The binder covers a largely hydrophobic surface of CRISPR-associated endoribonuclease Cas2 1 from Rhodospirillum rubrum, made of beta strands with adjoining loops and helical segments.

Target sequence: MGTRRSNAEHAYVVAYDIADPKRWRQVFKTMKGYGQWVQLSVFQCRLDGGRRIAMASILESLIDRETDHVLMLDLGPAEDVDLAVESLGKAFETLERQAMII

Starting sequence of the 74-residue minibinder: SERYEEAAKFLRKVYKAAGRSIEVMEYIYSIIASIAEKFPDRVILEIEGRRFTAEELKEFLARFIEEAREEEAQ

Predicted structure:
């Protein structure tokens, strides 16, 4: 399916477990440029194919495949997904604190 | 079930990444449940070549969350 407009964007949930604190901070910084922080090592993203490939490439360069994990849930076209729903309970307080203490 | 145990391995990693917050897991559940209602057979997770549909992952995550709540209450 060819993409002509914003309909190319997909919604994702990205969760990661990075063993090294320095690598964790680098991954966190990368994710801040690509998505919205939910909590600790979990982000939600709206990305077209080009941005998804760019994000994946940077993450691959940062992680240690022996010890680190990145999980991506491709939720499908972003227009099918309501990431703004806050029905889970208390609002996601953007964790101002120190996810980096891992 | 064996499929549940495979999904649970990854759900435990998501749970750890979420700071062991049941509320974040419930947020993820609500998104998946909404997708499953419209597109139950959509594959939304692939783990080591194993594919999970929105409907399957919804059911597995609900079970995972219930177990996590019970541990927290105990």
């Amino acid at each position: 399916m060819g993409t002509r407009r914003s309909n190319a964007e997909h919604a994702y949930v990205v969760a990661y477990d990075i063993a090294d604190p320095k690598r964790w901070r680098q991954v966190f910084k990368t994710m801040k440029g690509y998505g919205q922080w939910v909590q600790l090592s979990v982000f939600q993203c709206r990305l077209d194919g080009g941005r998804r490939i760019a994000m994946a490439s940077i993450l691959e360069s940062l992680i240690d495949r022996e010890t680190d994990h990145v999980l991506m849930l491709d939720l499908g076209p972003a227009e099918d997904v309501d990431l703004a729903v806050e029905s889970l309970g208390k609002a996601f307080e953007t964790l101002e604190r120190q996810a980096m203490i891992i | 079930s064996e499929r549940y145990e495979e999904a649970a391995k990854f759900l435990r990693k998501v749970y750890k990444a979420a700071g062991r917050s049941i509320e974040v897991m419930e947020y993820i559940y609500s998104i998946i449940a909404s997708i499953a209602e419209k597109f139950p057979d959509r594959v939304i997770l692939e783990i080591e070549g194993r594919r999970f549909t929105a409907e399957e992952l919804k059911e597995f995550l609900a079970r995972f969350i219930e177990e996590a709540r019970e541990e927290e209450a105990q």

At the outset, the binder's first helix meets target A15, D17 and S41, while its second lies across target V13, V38, L73, L75, L88 and F92. All structures and binding outcomes here are computed estimates that only experiments could confirm. Each variant is made from, and compared with, the parent sequence, meaning the best design so far.

Binder loop residue R42 forms a salt bridge with target D80 and a hydrogen bond to the backbone of target L75. Is predicted binding up, down or flat after R to S at position 42?

Result: Down, by a large margin, and the parent sequence stays. The variant cannot be placed reliably on the target. Serine is probably too short to replace arginine's links, and it has no charge to pair with aspartate.

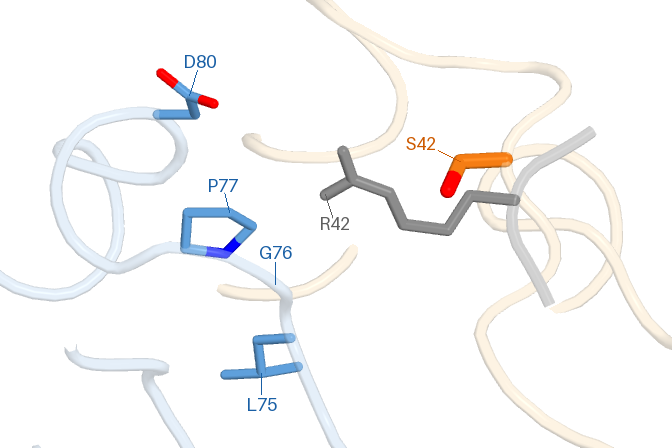
R to S at position 42 near target L75 and D80, with the old side chain gray, the new one orange and target residues blue. These views use one predicted model apiece and draw its polar contacts as dashes; the text counts only contacts that most of the models share.

In the binder's second helix, I35 rests against target L75 and V81. Does the variant with I to L at position 35 show enhanced predicted affinity over the parent sequence?

Result: Yes, greatly enhanced, and it becomes the parent sequence. Leucine keeps only the L75 contact, but the binder shifts and its I44 also reaches target L75. Moving the side chain's branch point may let the binder settle more comfortably.

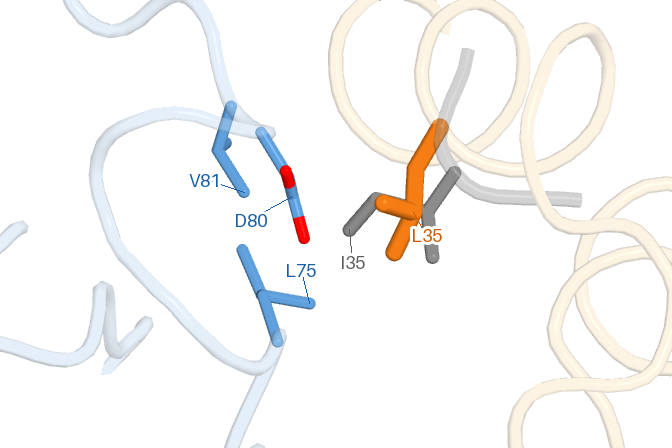
I to L at position 35, with target L75, D80 and V81.

A17, in the binder's first helix, nestles against target A15 and Y16 and shares a backbone hydrogen bond with target S41. What is A to M at position 17 predicted to do to binding?

Result: It weakens predicted binding sharply and is dropped. Methionine additionally reaches target D17, H69 and L71, but the backbone bond disappears, as does the packing of binder K16 and I28. Its bulk probably holds the two backbones apart.

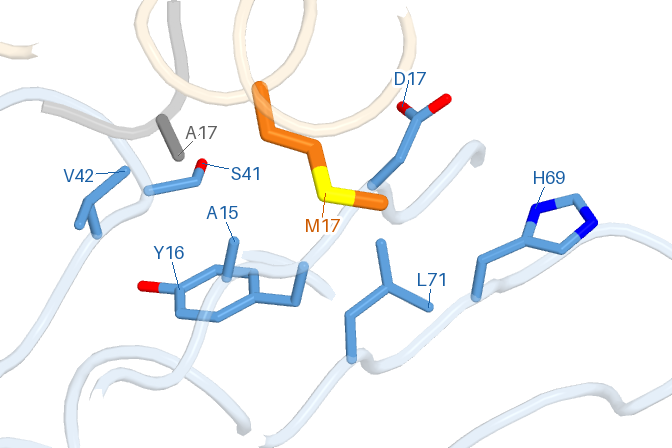
A to M at position 17, with target A15, Y16, D17, S41, H69 and L71.

E23, in the binder's second helix, has no lasting contact with the target. Is the variant with E to A at position 23 expected to keep, gain or lose binding?

Result: Likely to keep it, and the parent sequence is unchanged. Alanine finds no steady partner either, which may explain the indifference. A shift brings binder Y27 to target M100 and binder S30 to target I102, without evident benefit.

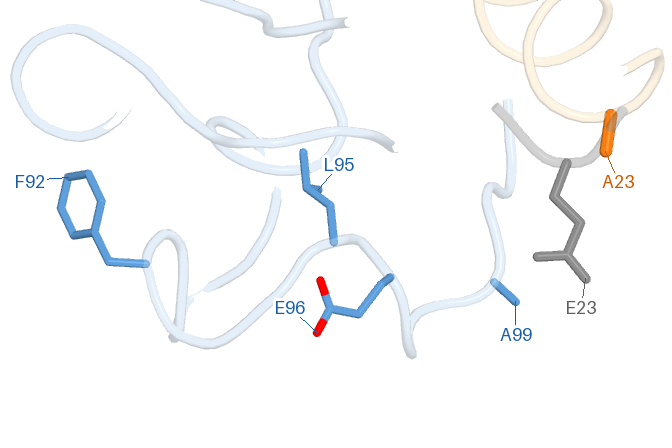
E to A at position 23, with target F92, L95, E96 and A99.

Binder loop residue S21 grazes target Q39, while binder strand residues I44 and L45 lean on target L75 and L73, respectively. Which prediction fits S to N at position 21, I to E at position 44 and L to V at position 45 together: better, worse or tie?

Result: Worse, so none is kept. Binder N21 hydrogen-bonds to target Q39 and binder V45 meets target L75, but binder E44 makes only glancing contact. In the shifted complex, binder L35 and R42 lose their links to target L75. Placing a charge beside that leucine may be costly, though no mutation is isolated.

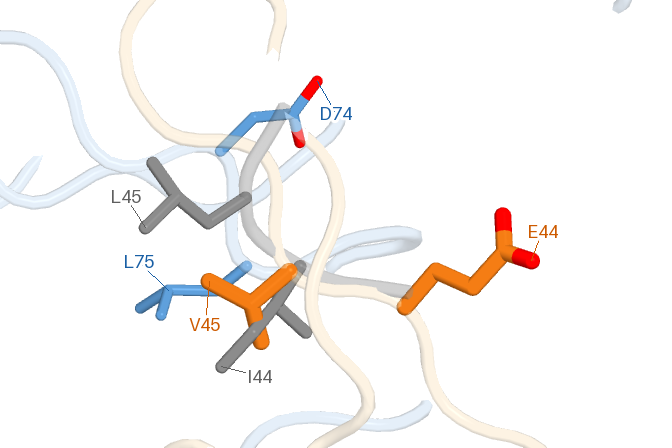
I to E at position 44 and L to V at position 45 near target D74 and L75, with the old binder overlaid on the new pose.

Binder loop residue G19 brushes target L40, and binder I44 contacts target L75. In the binder's second helix, Y27 lies against target V38 and L88 and hydrogen-bonds to target Q44. Is predicted binding up, down or flat after G to V at position 19, Y to I at position 27 and I to Y at position 44?

Result: Far down, and the variant is discarded. No dependable bound arrangement emerges. A strained loop, a lost hydrogen bond or crowding at the strand could each contribute.

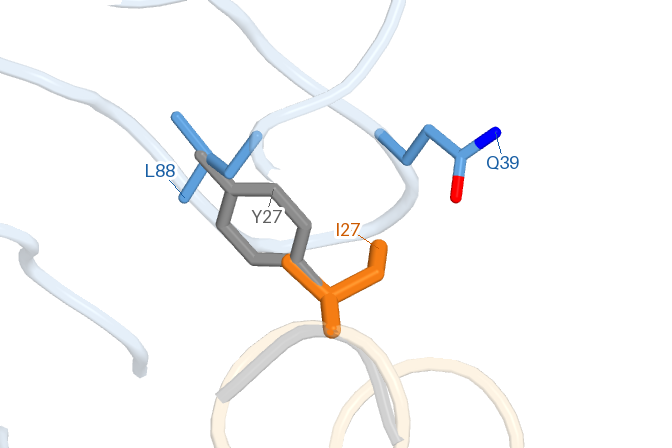
Y to I at position 27 near target Q39 and L88, with the old binder overlaid on the new pose.

E26, in the binder's second helix, has no consistent target partner. Does E to I at position 26 enhance computed affinity over the parent sequence?

Result: Yes, slightly, and the mutation is carried forward. Isoleucine has no consistent partner either, so the contacts do not explain the gain.

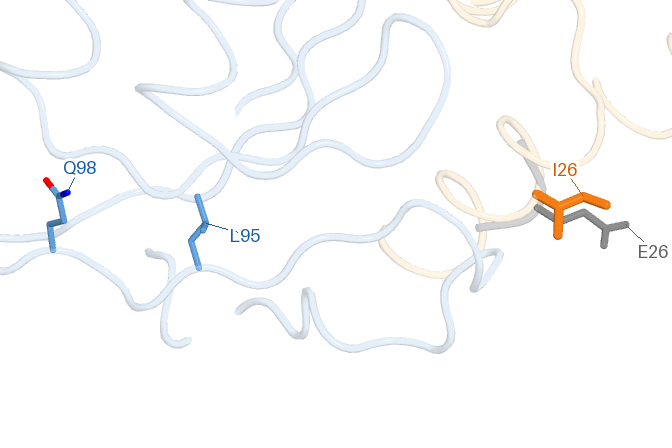
E to I at position 26, with target L95 and Q98.

Binder V14, in the first helix, touches target L71. Binder E23 skims target L88, and binder Y27 engages target V38, Q44 and L88. What do V to M at position 14, E to F at position 23 and Y to L at position 27 do to modelled binding?

Result: They weaken it slightly in the model and are not kept. Binder M14, F23 and L27 meet target L73, F92 and L88, respectively. These contacts may partly offset losing the bond to target Q44 and the packing of binder I28 and I32.

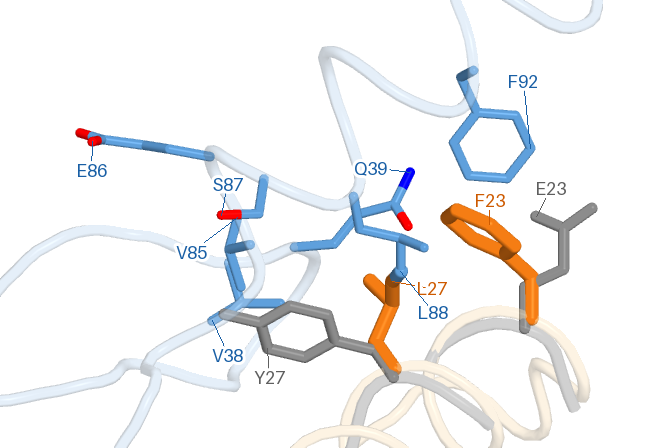
Y to L at position 27 and E to F at position 23, with target V38, Q39, L88 and F92.

K13, in the binder's first helix, lies against target L71. Is the variant with K to R at position 13 expected to keep, gain or lose binding?

Result: Likely to keep it, and the parent sequence stands. Arginine retains target L71 and adds a salt bridge to target D17 and a hydrogen bond to target H69. The cost of removing water from these polar groups may cancel the benefit.

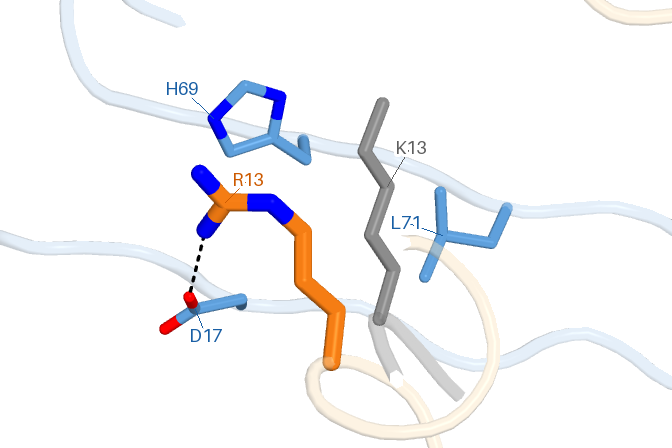
K to R at position 13, with target D17, H69 and L71.

Binder Y27 still touches target V38 and L88 and hydrogen-bonds to target Q44. Is the prediction for Y to R at position 27 better, worse or a tie?

Result: Tie, so tyrosine stays. Arginine rests on target L88 and hydrogen-bonds to the backbone of target V38. A long side chain with a polar tip can apparently stand in for the aromatic one.

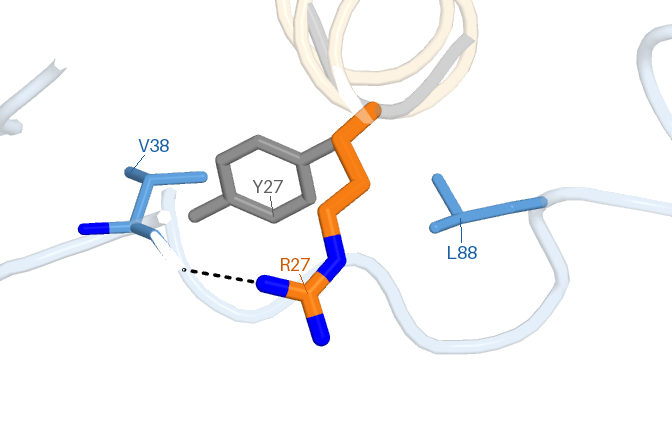
Y to R at position 27 near target V38 and L88, with the old binder overlaid on the new pose.

In the parent sequence, binder K13 contacts target L71. Is predicted binding up, down or flat after K to I at position 13?

Result: Up, and this variant becomes the parent sequence. Isoleucine covers target H69 and L71. Binder V14 and A17 gain packing against target A15 and S41, respectively, although some contacts with target L73 fade. Given the tie with arginine, this patch seems to reward compact hydrophobic coverage more than added polar bonds.

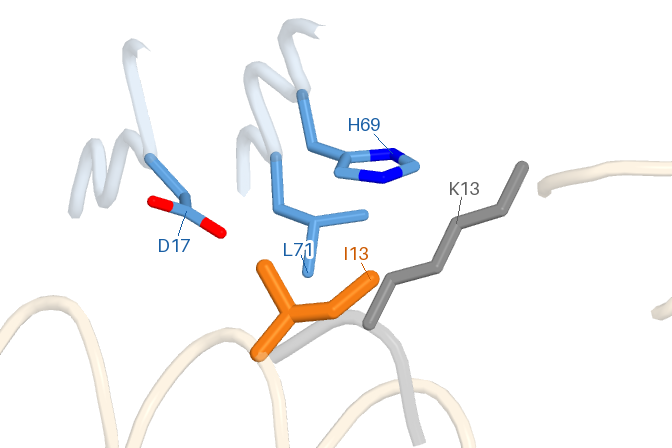
K to I at position 13, with target D17, H69 and L71.

Binder Y27 now hydrogen-bonds to the target A84 backbone while still engaging target V38, Q44 and L88. Nearby, binder Y29 touches target L95, and binder loop residue F39 touches target D80. Does the variant with Y to V at position 27, Y to I at position 29 and F to Y at position 39 show enhanced predicted affinity?

Result: No, greatly diminished, and it is set aside. Binder V27 meets target L88, A91 and F92 but makes no hydrogen bonds. Binder I29 loses steady contact, while binder Y39 stays on target D80. The losses at positions 27 and 29 are plausible causes, but cannot be separated.

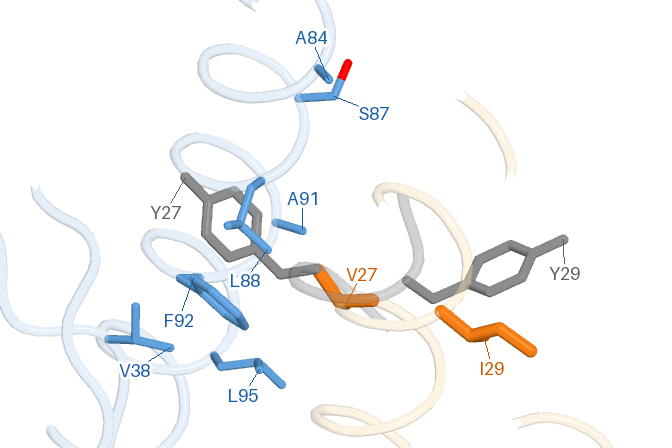
Y to V at position 27 and Y to I at position 29, with target V38, A84, L88, F92 and L95.

I32, in the binder's second helix, only just reaches target L73. What is I to L at position 32 expected to do to binding?

Result: Nothing notable; predicted binding holds steady, and the parent sequence is retained. Leucine grazes target L75 instead, and contacts elsewhere are both gained and lost. Trading one marginal contact for another probably matters little.

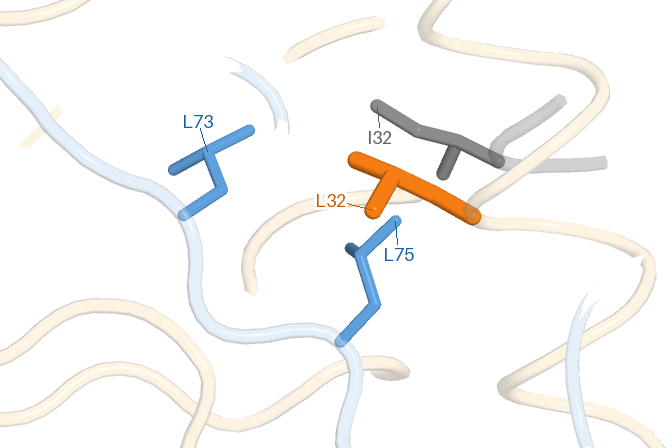
I to L at position 32, with target L73 and L75.

Along the binder's second helix, Y27 engages target V38, Q44, A84 and L88, while binder I31 and L35 rest on target L83 and L75, respectively. Is the variant with Y to K at position 27, I to L at position 31 and L to V at position 35 expected to keep, gain or lose binding?

Result: Likely to gain slightly, and all three mutations are kept. Binder K27 hydrogen-bonds to the target L83 backbone, binder L31 spans target L75 and L83, and binder V35 merely brushes target L75 and V81. Position 31 may take over packing from position 35, though no single mutation can be credited.

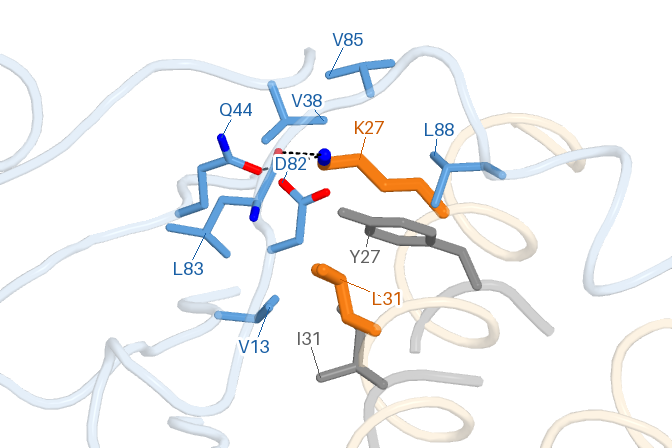
Y to K at position 27 and I to L at position 31, with target V13, V38, Q44, L83 and L88.

This variant is the best design overall and is predicted to bind far better than the start, with a confidently modelled interface. It carries K to I at position 13, E to I at position 26, Y to K at position 27, I to L at position 31 and, by way of leucine, I to V at position 35.

Final sequence: SERYEEAAKFLRIVYKAAGRSIEVMIKIYSLIASVAEKFPDRVILEIEGRRFTAEELKEFLARFIEEAREEEAQ

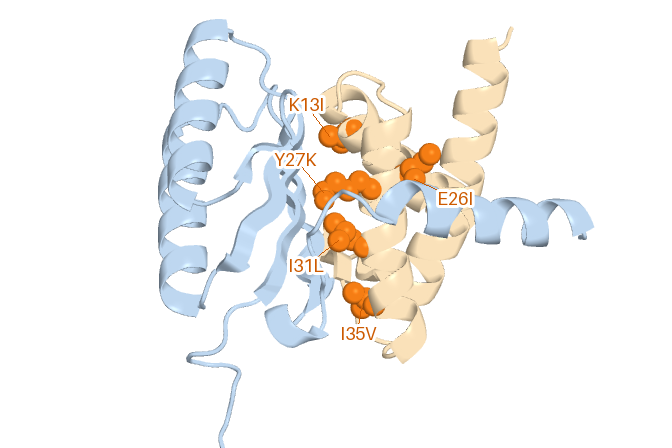
The whole final complex, with the target pale blue, the binder pale orange and side chains that differ from the start as orange spheres.

The predictions favor a binder that covers this target's hydrophobic surface and secures it with polar anchors. In the first helix, they favor a compact hydrophobic residue at position 13 beside target H69, and a small one at position 17 that allows the backbone bond to target S41. Binder K16 pairs with target D17 alongside them.

In the second helix, they favor a long hydrogen-bond donor at position 27, such as Y, R or K, and aliphatic coverage of target L75 from position 31 or 35. Binder I26 and Y29 end up against target F92. Beyond that helix, they favor arginine at position 42 to link target D80 and the L75 backbone, and probably aliphatic residues at positions 44 and 45 over target L75 and L73.

The clearest things to avoid are bulk at position 17 and a short, uncharged residue at position 42. Purely aliphatic residues at position 27, and E or Y at position 44, also look unfavorable, although that evidence comes only from combined mutations.